Substitutions in an antibody Fv against a DUF1992 domain-containing protein

Target, a DUF1992 domain-containing protein from an Acidimicrobiia bacterium: MPRPSDDFIEKAITDAIDAGEFSGLPGEGEPIAGLGDSYDPAWWAKSKIQKERAHDREMAVREDLPGLLRRAFAADTEGEAATRFSAINATLAAAAIPRLDEEALLDKWRRAQRP

Starting Fv: VH: QVQLVQSGAEVKKPGSSVKVSCKASGGTLSSLNFGWVRQAPGQGLEWVGSVSPTRGTANYARKFQGRVTITADKSSNIAYMELTSLRFEDTAVYYCARANFRHGLIKGEIEGIDIDVWGQGTTVTVSS VL: QSALTQPPSASGSPGQSVTISCTGTYNDIGGGKDVSWYQQHAGKVPKLMIFEKGRRSSGVPDRFSGSKSGNTASLTVSGLQAEDEADYYCSSWDNSLNALVFGGGTKLTVL

Predicted complex (target, then binder):
Amino acid sequence: MPRPSDDFIEKAITDAIDAGEFSGLPGEGEPIAGLGDSYDPAWWAKSKIQKERAHDREMAVREDLPGLLRRAFAADTEGEAATRFSAINATLAAAAIPRLDEEALLDKWRRAQRP
Amino acid sequence: QVQLVQSGAEVKKPGSSVKVSCKASGGTLSSLNFGWVRQAPGQGLEWVGSVSPTRGTANYARKFQGRVTITADKSSNIAYMELTSLRFEDTAVYYCARANFRHGLIKGEIEGIDIDVWGQGTTVTVSS
Amino acid sequence: QSALTQPPSASGSPGQSVTISCTGTYNDIGGGKDVSWYQQHAGKVPKLMIFEKGRRSSGVPDRFSGSKSGNTASLTVSGLQAEDEADYYCSSWDNSLNALVFGGGTKLTVL
């Protein structure tokens, strides 16, 4: 039989993920091949490949995120929970995903410890 | 608590198709990656594939490529697995599952999948 | 055969320890992929016991532990209890099959 704190934790995870989906960044301005002297015909292909790899990395991290959050909420102590939430944000930053509010998550972890 | 409730048992003829549904409650598609695992009578577990509704992609075990389609409907919180060209060997209990993925940092390859929530299973019997 | 190899059965008396092996190849366990362990009582759905690098799933007693070395993972159940009688499956990801592969299962009997 699931406990009330389990439902609270799953909602906290869902809300955190949904908040991250709201972050819509405009496309960055990429250099445009200009003059013939500096023109590299492969530059556009290289730039496109790098954007596709960045997108694939972002999607992999977003696929991992629910499990990462579940493990962090399963921490036995506040110090462990804080460390795990910080590590999640480091992973998000490496994939250029906006960070989660660690204090809000830690507050939710504290609340999940009460019956 | 996330619960996965599957559609009812099916009896099918060889050569036909089956579509099994899995409704998630206690969570939303944004927090779920759906996996499908089957278990033939008296046998072990076998991975069929998965769908990530937030990525919009499905992953199929090589054995089932070409015969299986796994989808999810965000609006209804339901995932589906359709298996076509059914054979007697496809007789099994089909489990819907919550799959937790872990990817490697360097190549972005899957390094692990664990399944922490299981549906009740859908018995599919292929019989003439 | 590319599945993970487990002994078909294992047994022990209450209070003893039992270790169940799971042997793969360089495509899965030997390639550094995670190993998970599932418990399935007769007529029930599987339950995740151990995952990643030996982490216990929530609510799993600390008498269950997992380890791996090379191509082989092990599940150890110490302080064996009657309720531990079940089928146990290991799993690991295999890139070449594009699938989560499972062992054939081990039926653990408590004597």
């Amino acid at each position: 039989m699931p406990r009330p704190s389990d439902d609270f934790i799953e909602k906290a995870i869902t809300d955190a993920i949904d908040a991250g989906e709201f972050s819509g960044l405009p496309g960055e301005g990429e250099p445009i091949a200009g003059l013939g002297d500096s023109y590299d015909p492969a530059w556009w292909a290289k730039s496109k490949i790098q954007k596709e790899r960045a997108h694939d990395r972002e999607m992999a991290v977003r696929e991992d995120l629910p499990g990462l959050l579940r493990r962090a909420f399963a921490a036995d102590t506040e110090g462990e929970a804080a460390t795990r939430f910080s590590a999640i944000n480091a992973t998000l930053a490496a994939a250029a995903i906006p960070r989660l509010d660690e204090e809000a998550l830690l507050d939710k972890w504290r609340r999940a410890q009460r019956p | 608590q996330v619960q996965l409730v599957q559609s009812g048992a099916e009896v099918k003829k060889p050569g036909s198709s089956v579509k099994v549904s899995c409704k998630a409650s206690g969570g939303t598609l944004s927090s779920l990656n759906f996996g499908w695992v089957r278990q033939a009578p008296g046998q072990g577990l076998e991975w069929v594939g998965s769908v990530s509704p937030t990525r919009g992609t499905a992953n199929y075990a090589r054995k089932f490529q070409g015969r299986v389609t796994i989808t999810a409907d965000k609006s209804s919180n339901i995932a589906y697995m359709e298996l076509t060209s059914l054979r007697f060997e496809d007789t099994a209990v089909y489990y819907c599952a919550r799959a937790n993925f872990r990817h490697g940092l360097i190549k972005g390859e899957i390094e692990g999948i664990d399944i922490d929530v299981w549906g009740q299973g859908t018995t599919v019997t292929v019989s003439s | 055969q590319s599945a993970l190899t487990q002994p078909p059965s294992a047994s022990g008396s209450p209070g003893q320890s039992v270790t169940i092996s799971c042997t793969g190849t360089y495509n899965d366990i030997g390639g550094g992929k995670d190993v998970s362990w599932y418990q399935q009582h007769a007529g029930k759905v599987p339950k995740l016991m151990i995952f990643e690098k030996g982490r216990r799933s929530s609510g799993v007693p600390d008498r269950f532990s997992g380890s791996k070395s090379g191509n082989t993972a092990s599940l150890t159940v110490s302080g064996l209890q009657a309720e531990d009688e079940a089928d146990y499956y290991c799993s690991s990801w295999d890139n070449s099959l594009n699938a989560l592969v499972f062992g054939g299962g081990t039926k653990l009997t408590v004597l």

The site was largely helical. In the starting complex, the heavy chain met target E10, T14 and D18 and a stretch running from acidic E63 and D64 to basic R70 and R71, while the light chain gathered around R71. All structures were model-generated and all binding effects were predicted from them, with nothing measured.

Antibody residues are marked heavy or light and numbered sequentially along each chain; unmarked residues belong to the target. Each mutant was made from the template, the best design so far.

1. Adding heavy T54Q/R55K/H103N/D114Q was predicted to make binding far weaker. In the template, heavy R55 formed a salt bridge with E63, heavy H103 hydrogen-bonded to D64, and heavy D114 paired with R71; heavy T54 had no stable partner. The mutant could not be placed reliably. Disturbing several polar contacts together may have been the cause, and the template was kept.

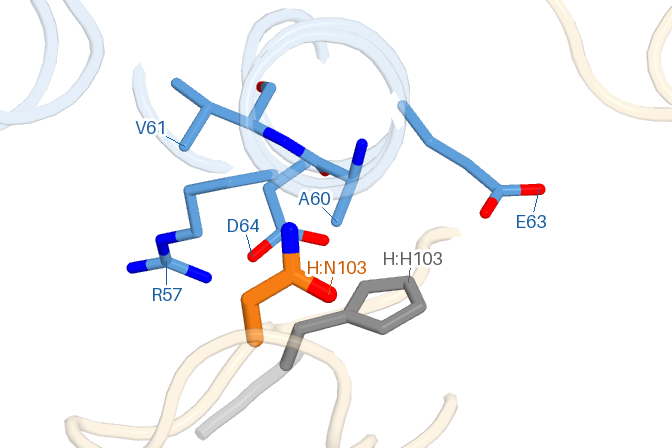
Heavy H103N, overlaid on the template's pose, near target R57, A60, V61, E63 and D64, with the old side chain gray, the new one orange and target residues blue. Each close-up shows one of several predicted models, with close polar atoms joined by dashes; the text counts only contacts that most of the models share.

2. For the heavy N33R mutant, predicted binding deteriorated. The asparagine, in CDR-H1, had hydrogen-bonded to the backbone of E63. Arginine offered a positive charge beside an acidic patch, but no dependable binding geometry emerged, so the contacts did not explain the loss. The template stood.

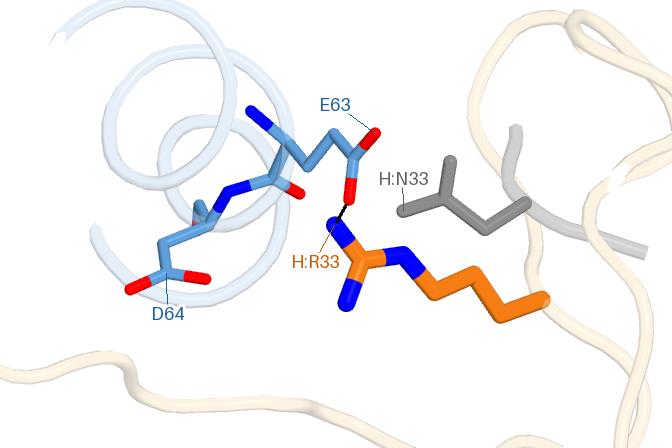
Heavy N33R beside target E63 and D64.

3. The heavy R98A/F101Y/D116T mutant was built from the template and modeled as much the weaker binder. Within CDR-H3, heavy R98 had bridged to E10 and lain against R70, heavy F101 had rested on E63, and heavy D116 had grazed R70. The new pose was uncertain. Alanine's inability to pair with E10 was a plausible cost, though not an isolated one, and the set was dropped.

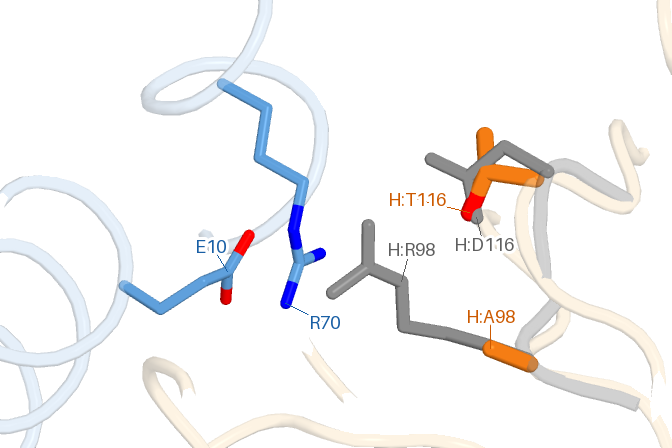
Heavy R98A/D116T, overlaid on the template's pose, with target E10 and R70.

4. Given heavy N33R/T54L/R102F, the antibody was expected to bind better. Heavy R33 traded a backbone hydrogen bond for a salt bridge with E63. In CDR-H2, heavy L54 settled against M59, R62 and E63, where threonine had made no lasting contact. In CDR-H3, heavy F102 covered G67, L68 and R71, whereas arginine had only brushed D64. The pose shifted, and heavy S30 lost its hydrogen bond to D18. Since heavy N33R alone had been unfavorable, the gain probably depended on one or both new hydrophobic side chains. This mutant became the template.

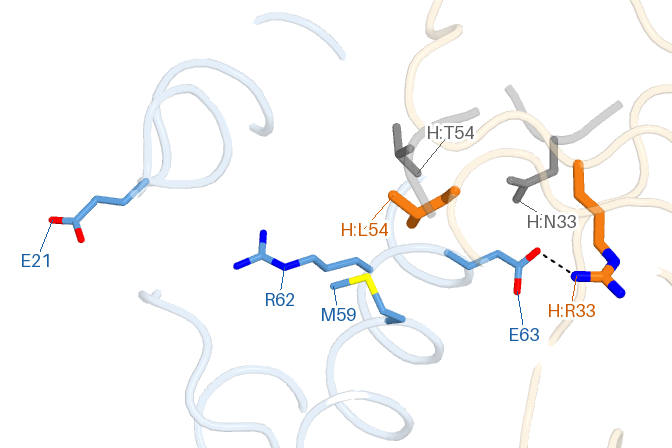
Heavy N33R/T54L with target E21, M59, R62 and E63.

5. Modeling suggested that, upon heavy D114E, the antibody retained about the same affinity. Either acid at this CDR-H3 position formed a salt bridge with R71, so the extra methylene apparently added little. Elsewhere, heavy T28 lost its hydrogen bonding to E10. The template kept aspartate.

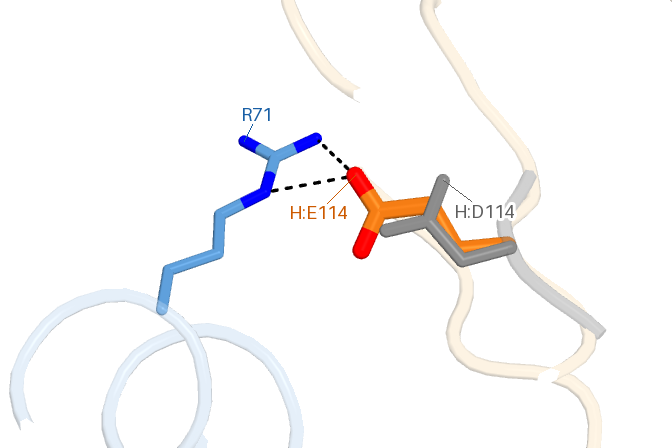
Heavy D114E beside target R71.

6. Heavy S52I was predicted to strongly disfavor complex formation. This CDR-H2 serine had hydrogen-bonded to E63. Isoleucine lacks the hydroxyl and adds branched bulk, which may have crowded the glutamate, although no trustworthy pose was available to confirm this. Serine stayed.

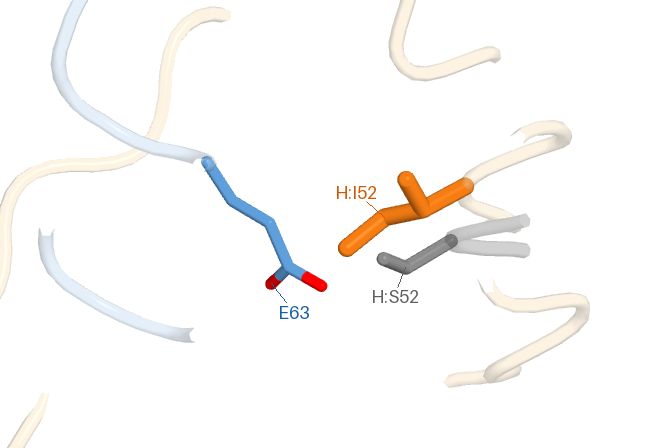
Heavy S52I beside target E63.

7. Adding heavy T28I was predicted to make binding tighter. The CDR-H1 threonine had hydrogen-bonded to E10 and T14 and touched P66; isoleucine nestled against I13, T14 and P66. Burying this largely nonpolar patch apparently outweighed the lost hydrogen bonds, along with the loss of heavy Q1's bond to D7 and heavy R55's salt bridge with E63. The substitution was carried forward.

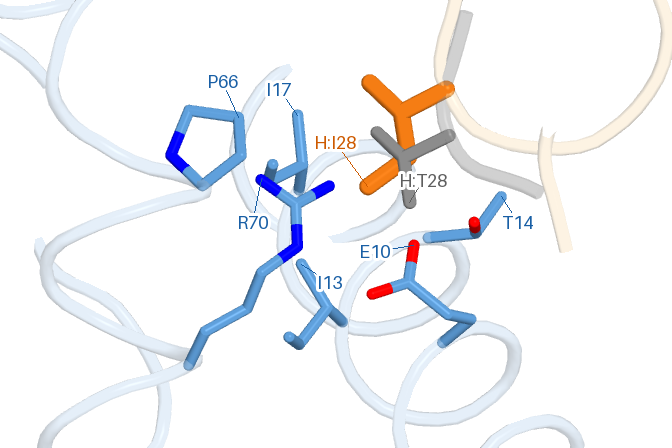
Heavy T28I among target E10, I13, T14, I17, P66 and R70.

8. For the mutant with heavy N100D/D116T and light D34E/R55K, computed binding improved. In CDR-H3, heavy D100 turned a hydrogen bond with R70 into a salt bridge, while heavy T116 gave up a marginal contact with that arginine. In CDR-L1, light E34 preserved a salt bridge with R71. In CDR-L2, light K55 still paired with D76 and E80 but left A74. The new charge pair at R70 was the most evident explanation, but no substitution was tested alone. All four entered the template.

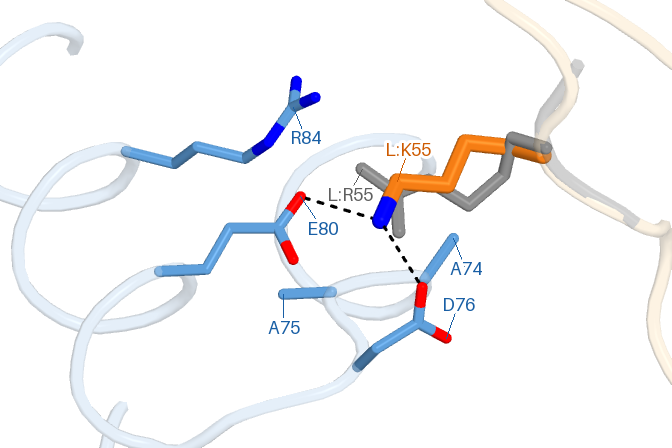
Light R55K with target A74, A75, D76, E80 and R84.

9. The light R56K mutant, built from this template, was modeled as neither appreciably stronger nor weaker. The CDR-L2 arginine had only skimmed R3, and lysine found no consistent partner. Keeping the charge at such a peripheral position presumably changed little. The substitution was not adopted.

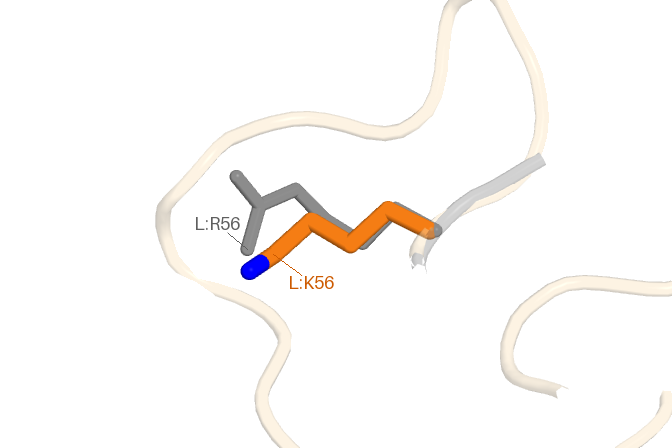
Light R56K, with no target residue near enough to be drawn.

10. Given heavy F101K/F102Q/H103K and light E34Y, the antibody was expected to bind far worse. Heavy F101 had made only glancing contact with D64, but heavy F102 had covered G67, L68 and R71, heavy H103 had hydrogen-bonded to D64, and light E34 had paired with R71. The mutant had no well-defined placement. Stripping rings from CDR-H3 and removing an acid beside R71 could each have contributed. The template was unchanged.

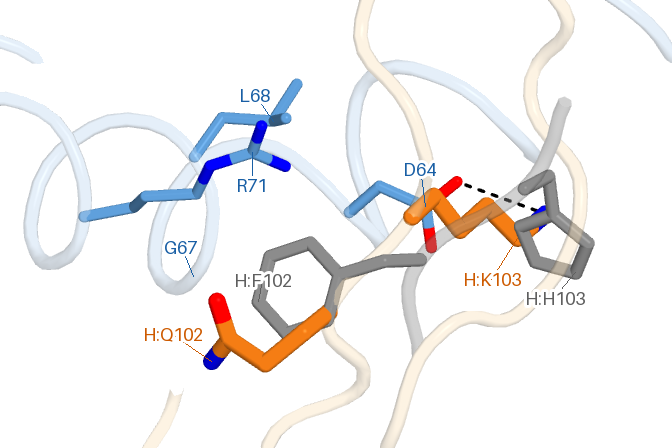
Heavy F102Q/H103K with target D64, G67, L68 and R71.

11. Modeling suggested that, upon light S58E, the antibody lost affinity. The CDR-L2 serine had hydrogen-bonded to D6 and the backbone of P4. Glutamate still touched D6 but replaced those bonds with a close approach of negative charges, a likely source of repulsion. Light F51 also lost contact with A74. Serine was retained.

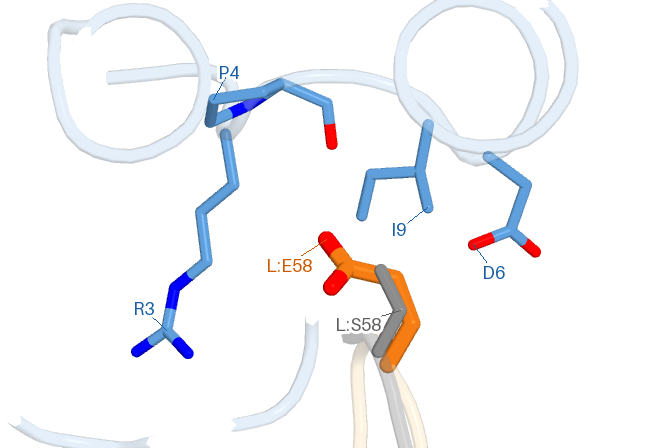
Light S58E with target R3, P4, D6 and I9.

12. Heavy S31D/L54S with light E34F was predicted to greatly disfavor complex formation. Heavy S31, in CDR-H1, had sat against E63 and P66, heavy L54 against M59, R62 and E63, and light E34 had bridged to R71. With the new geometry unresolved, the possible costs were an acid near E63, a lost hydrophobic contact and a lost charge pair. None of these substitutions was kept.

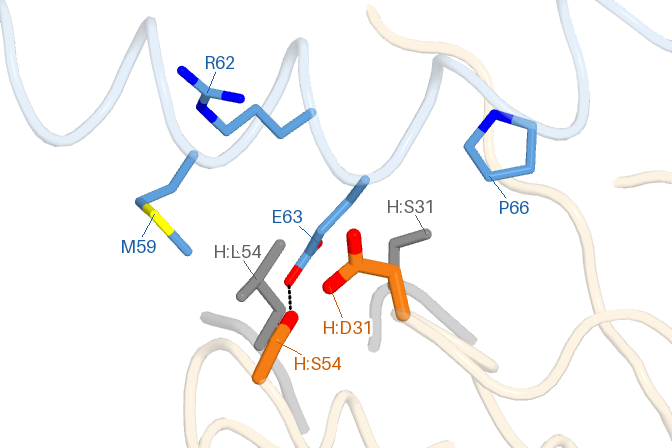
Heavy S31D/L54S with target M59, R62, E63 and P66.

13. Adding heavy R98L and light K55R/R56K/S58N was predicted to make binding much weaker. Heavy L98 lost the salt bridge to E10 and scarcely reached R70, and heavy I28 came away from P66. The light changes looked milder: light R55 kept its salt bridges and regained A74, light K56 had no regular partner, and light N58 bonded to D6 but no longer to P4. Suspicion therefore fell on removing heavy R98, as in mutant 3, though neither mutant isolated it. The template stood.

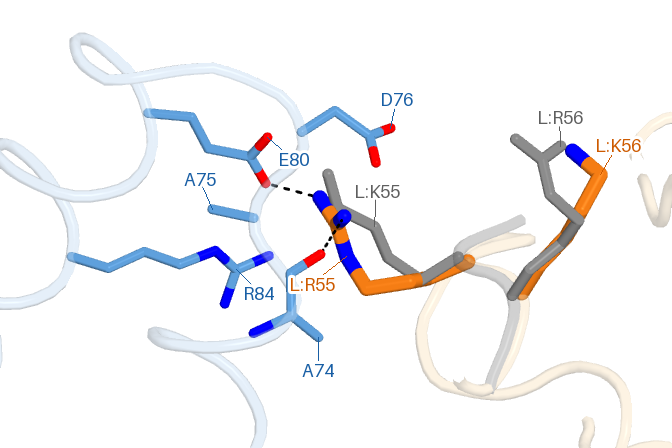
Light K55R/R56K with target A74, A75, D76, E80 and R84.

14. For the mutant with heavy S31R/S52A/D114T and light S58A, predicted binding declined. Heavy R31 reached I17 and formed new salt bridges with D18 and E21. However, heavy A52 could not hydrogen-bond to E63, light A58 lost the bonds to P4 and D6, and heavy T114 held R71 by a hydrogen bond in place of a salt bridge. The new charge pairs apparently did not repay these losses, and the mutant was set aside.

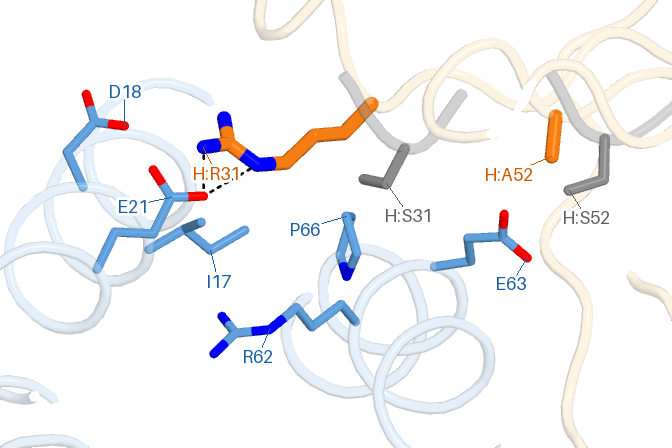
Heavy S31R/S52A with target I17, D18, E21, R62, E63 and P66.

15. The mutant with heavy I28F/D114E and light F51L/S57L was built next and modeled as by far the weaker binder. Heavy F28 lost isoleucine's hold on I13 and P66, perhaps because the ring fitted poorly. In the framework, light L51 gave up phenylalanine's contacts with R71 and A74; like light L57, at a previously unengaged position, it merely grazed R70. Heavy E114 bridged to R70 and R71 and had been neutral alone, which pointed toward the lost packing as the cause. The template was kept.

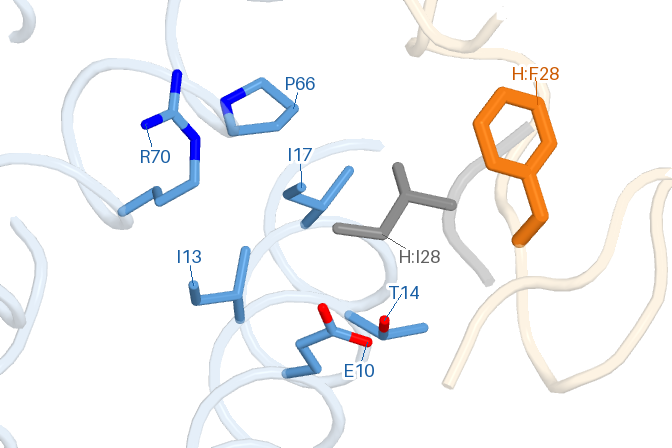
Heavy I28F among target E10, I13, T14, I17, P66 and R70.

16. Given heavy S52N/L54S/D114L and light K55R, the antibody was expected to bind much worse. Heavy N52 lost the hydrogen bond to E63, heavy S54 no longer reached M59, R62 or E63, and heavy L114 left R71. Light R55 kept its salt bridges and added a hydrogen bond to the A74 backbone, seemingly too little compensation. Nothing was carried forward.

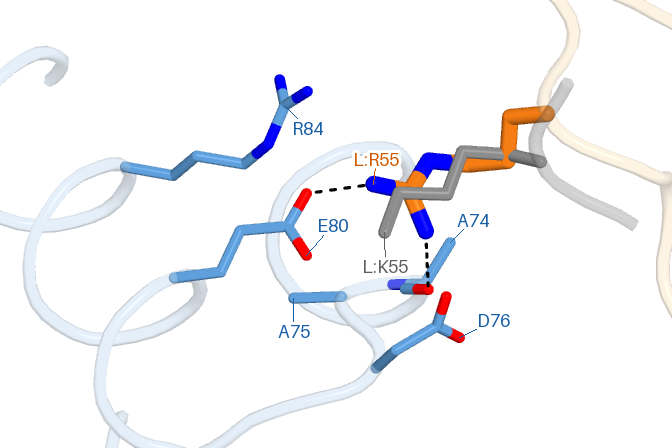
Light K55R near target A74, A75, D76, E80 and R84.

17. Modeling suggested that, upon heavy I28V/D100N/D114Y and light E52K, the antibody lost a great deal of affinity. The pose shifted, and the shorter heavy V28 touched T14 instead of I13 and P66. Heavy N100 and heavy Y114 both met R70, but the former salt bridges to R70 and R71 were gone. In CDR-L2, light K52 rested on A74, where glutamate had paired with R71 and R84. Withdrawing acids from this arginine cluster probably contributed, and the template remained.

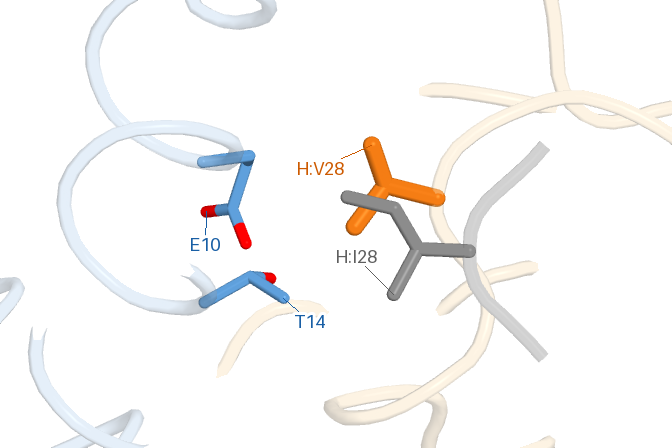
Heavy I28V, with the template overlaid on the mutant's pose, near target E10 and T14.

The best design overall was mutant 8, carrying heavy T28I/N33R/T54L/N100D/R102F/D116T and light D34E/R55K. It was predicted to bind far better than the starting Fv, and its interface was modeled with confidence.

Final Fv: VH: QVQLVQSGAEVKKPGSSVKVSCKASGGILSSLRFGWVRQAPGQGLEWVGSVSPLRGTANYARKFQGRVTITADKSSNIAYMELTSLRFEDTAVYYCARADFFHGLIKGEIEGIDITVWGQGTTVTVSS VL: QSALTQPPSASGSPGQSVTISCTGTYNDIGGGKEVSWYQQHAGKVPKLMIFEKGKRSSGVPDRFSGSKSGNTASLTVSGLQAEDEADYYCSSWDNSLNALVFGGGTKLTVL

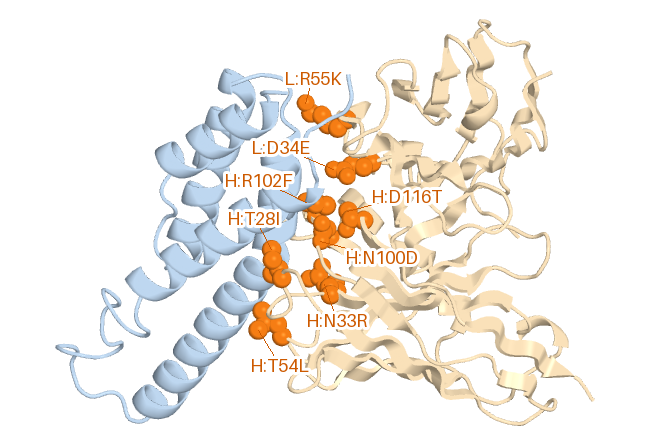
The final complex, with the target pale blue, the antibody pale orange and side chains that differ from the start as orange spheres.

The predictions favored a binder that matched the target's charges patch by patch. Acids at heavy 100, heavy 114, light 34 and light 52 faced the cluster of R70, R71 and R84. Bases met the acidic regions: heavy R98 at E10, heavy R33 at E63 and D64, and light K55 at D76 and E80. Heavy R33, however, was favored only when introduced with heavy L54 and heavy F102.

They also favored well-fitted hydrophobic side chains: heavy I28 on I13 and P66, the only gain traced to a single substitution, along with heavy L54 near M59, heavy F102 over G67 and L68, and light F51 on R71 and A74. Serines suited heavy 52 and light 58, hydrogen-bonding to E63 and D6 respectively, while heavy H103 did the same for D64.

The clearest things to avoid were a bulky nonpolar residue at heavy 52 and an acid at light 58. On the less direct evidence of combined substitutions, the predictions also disfavored removing heavy R98, resizing heavy I28, making heavy 54 or heavy 102 polar, and neutralizing or reversing the acids around R70 and R71.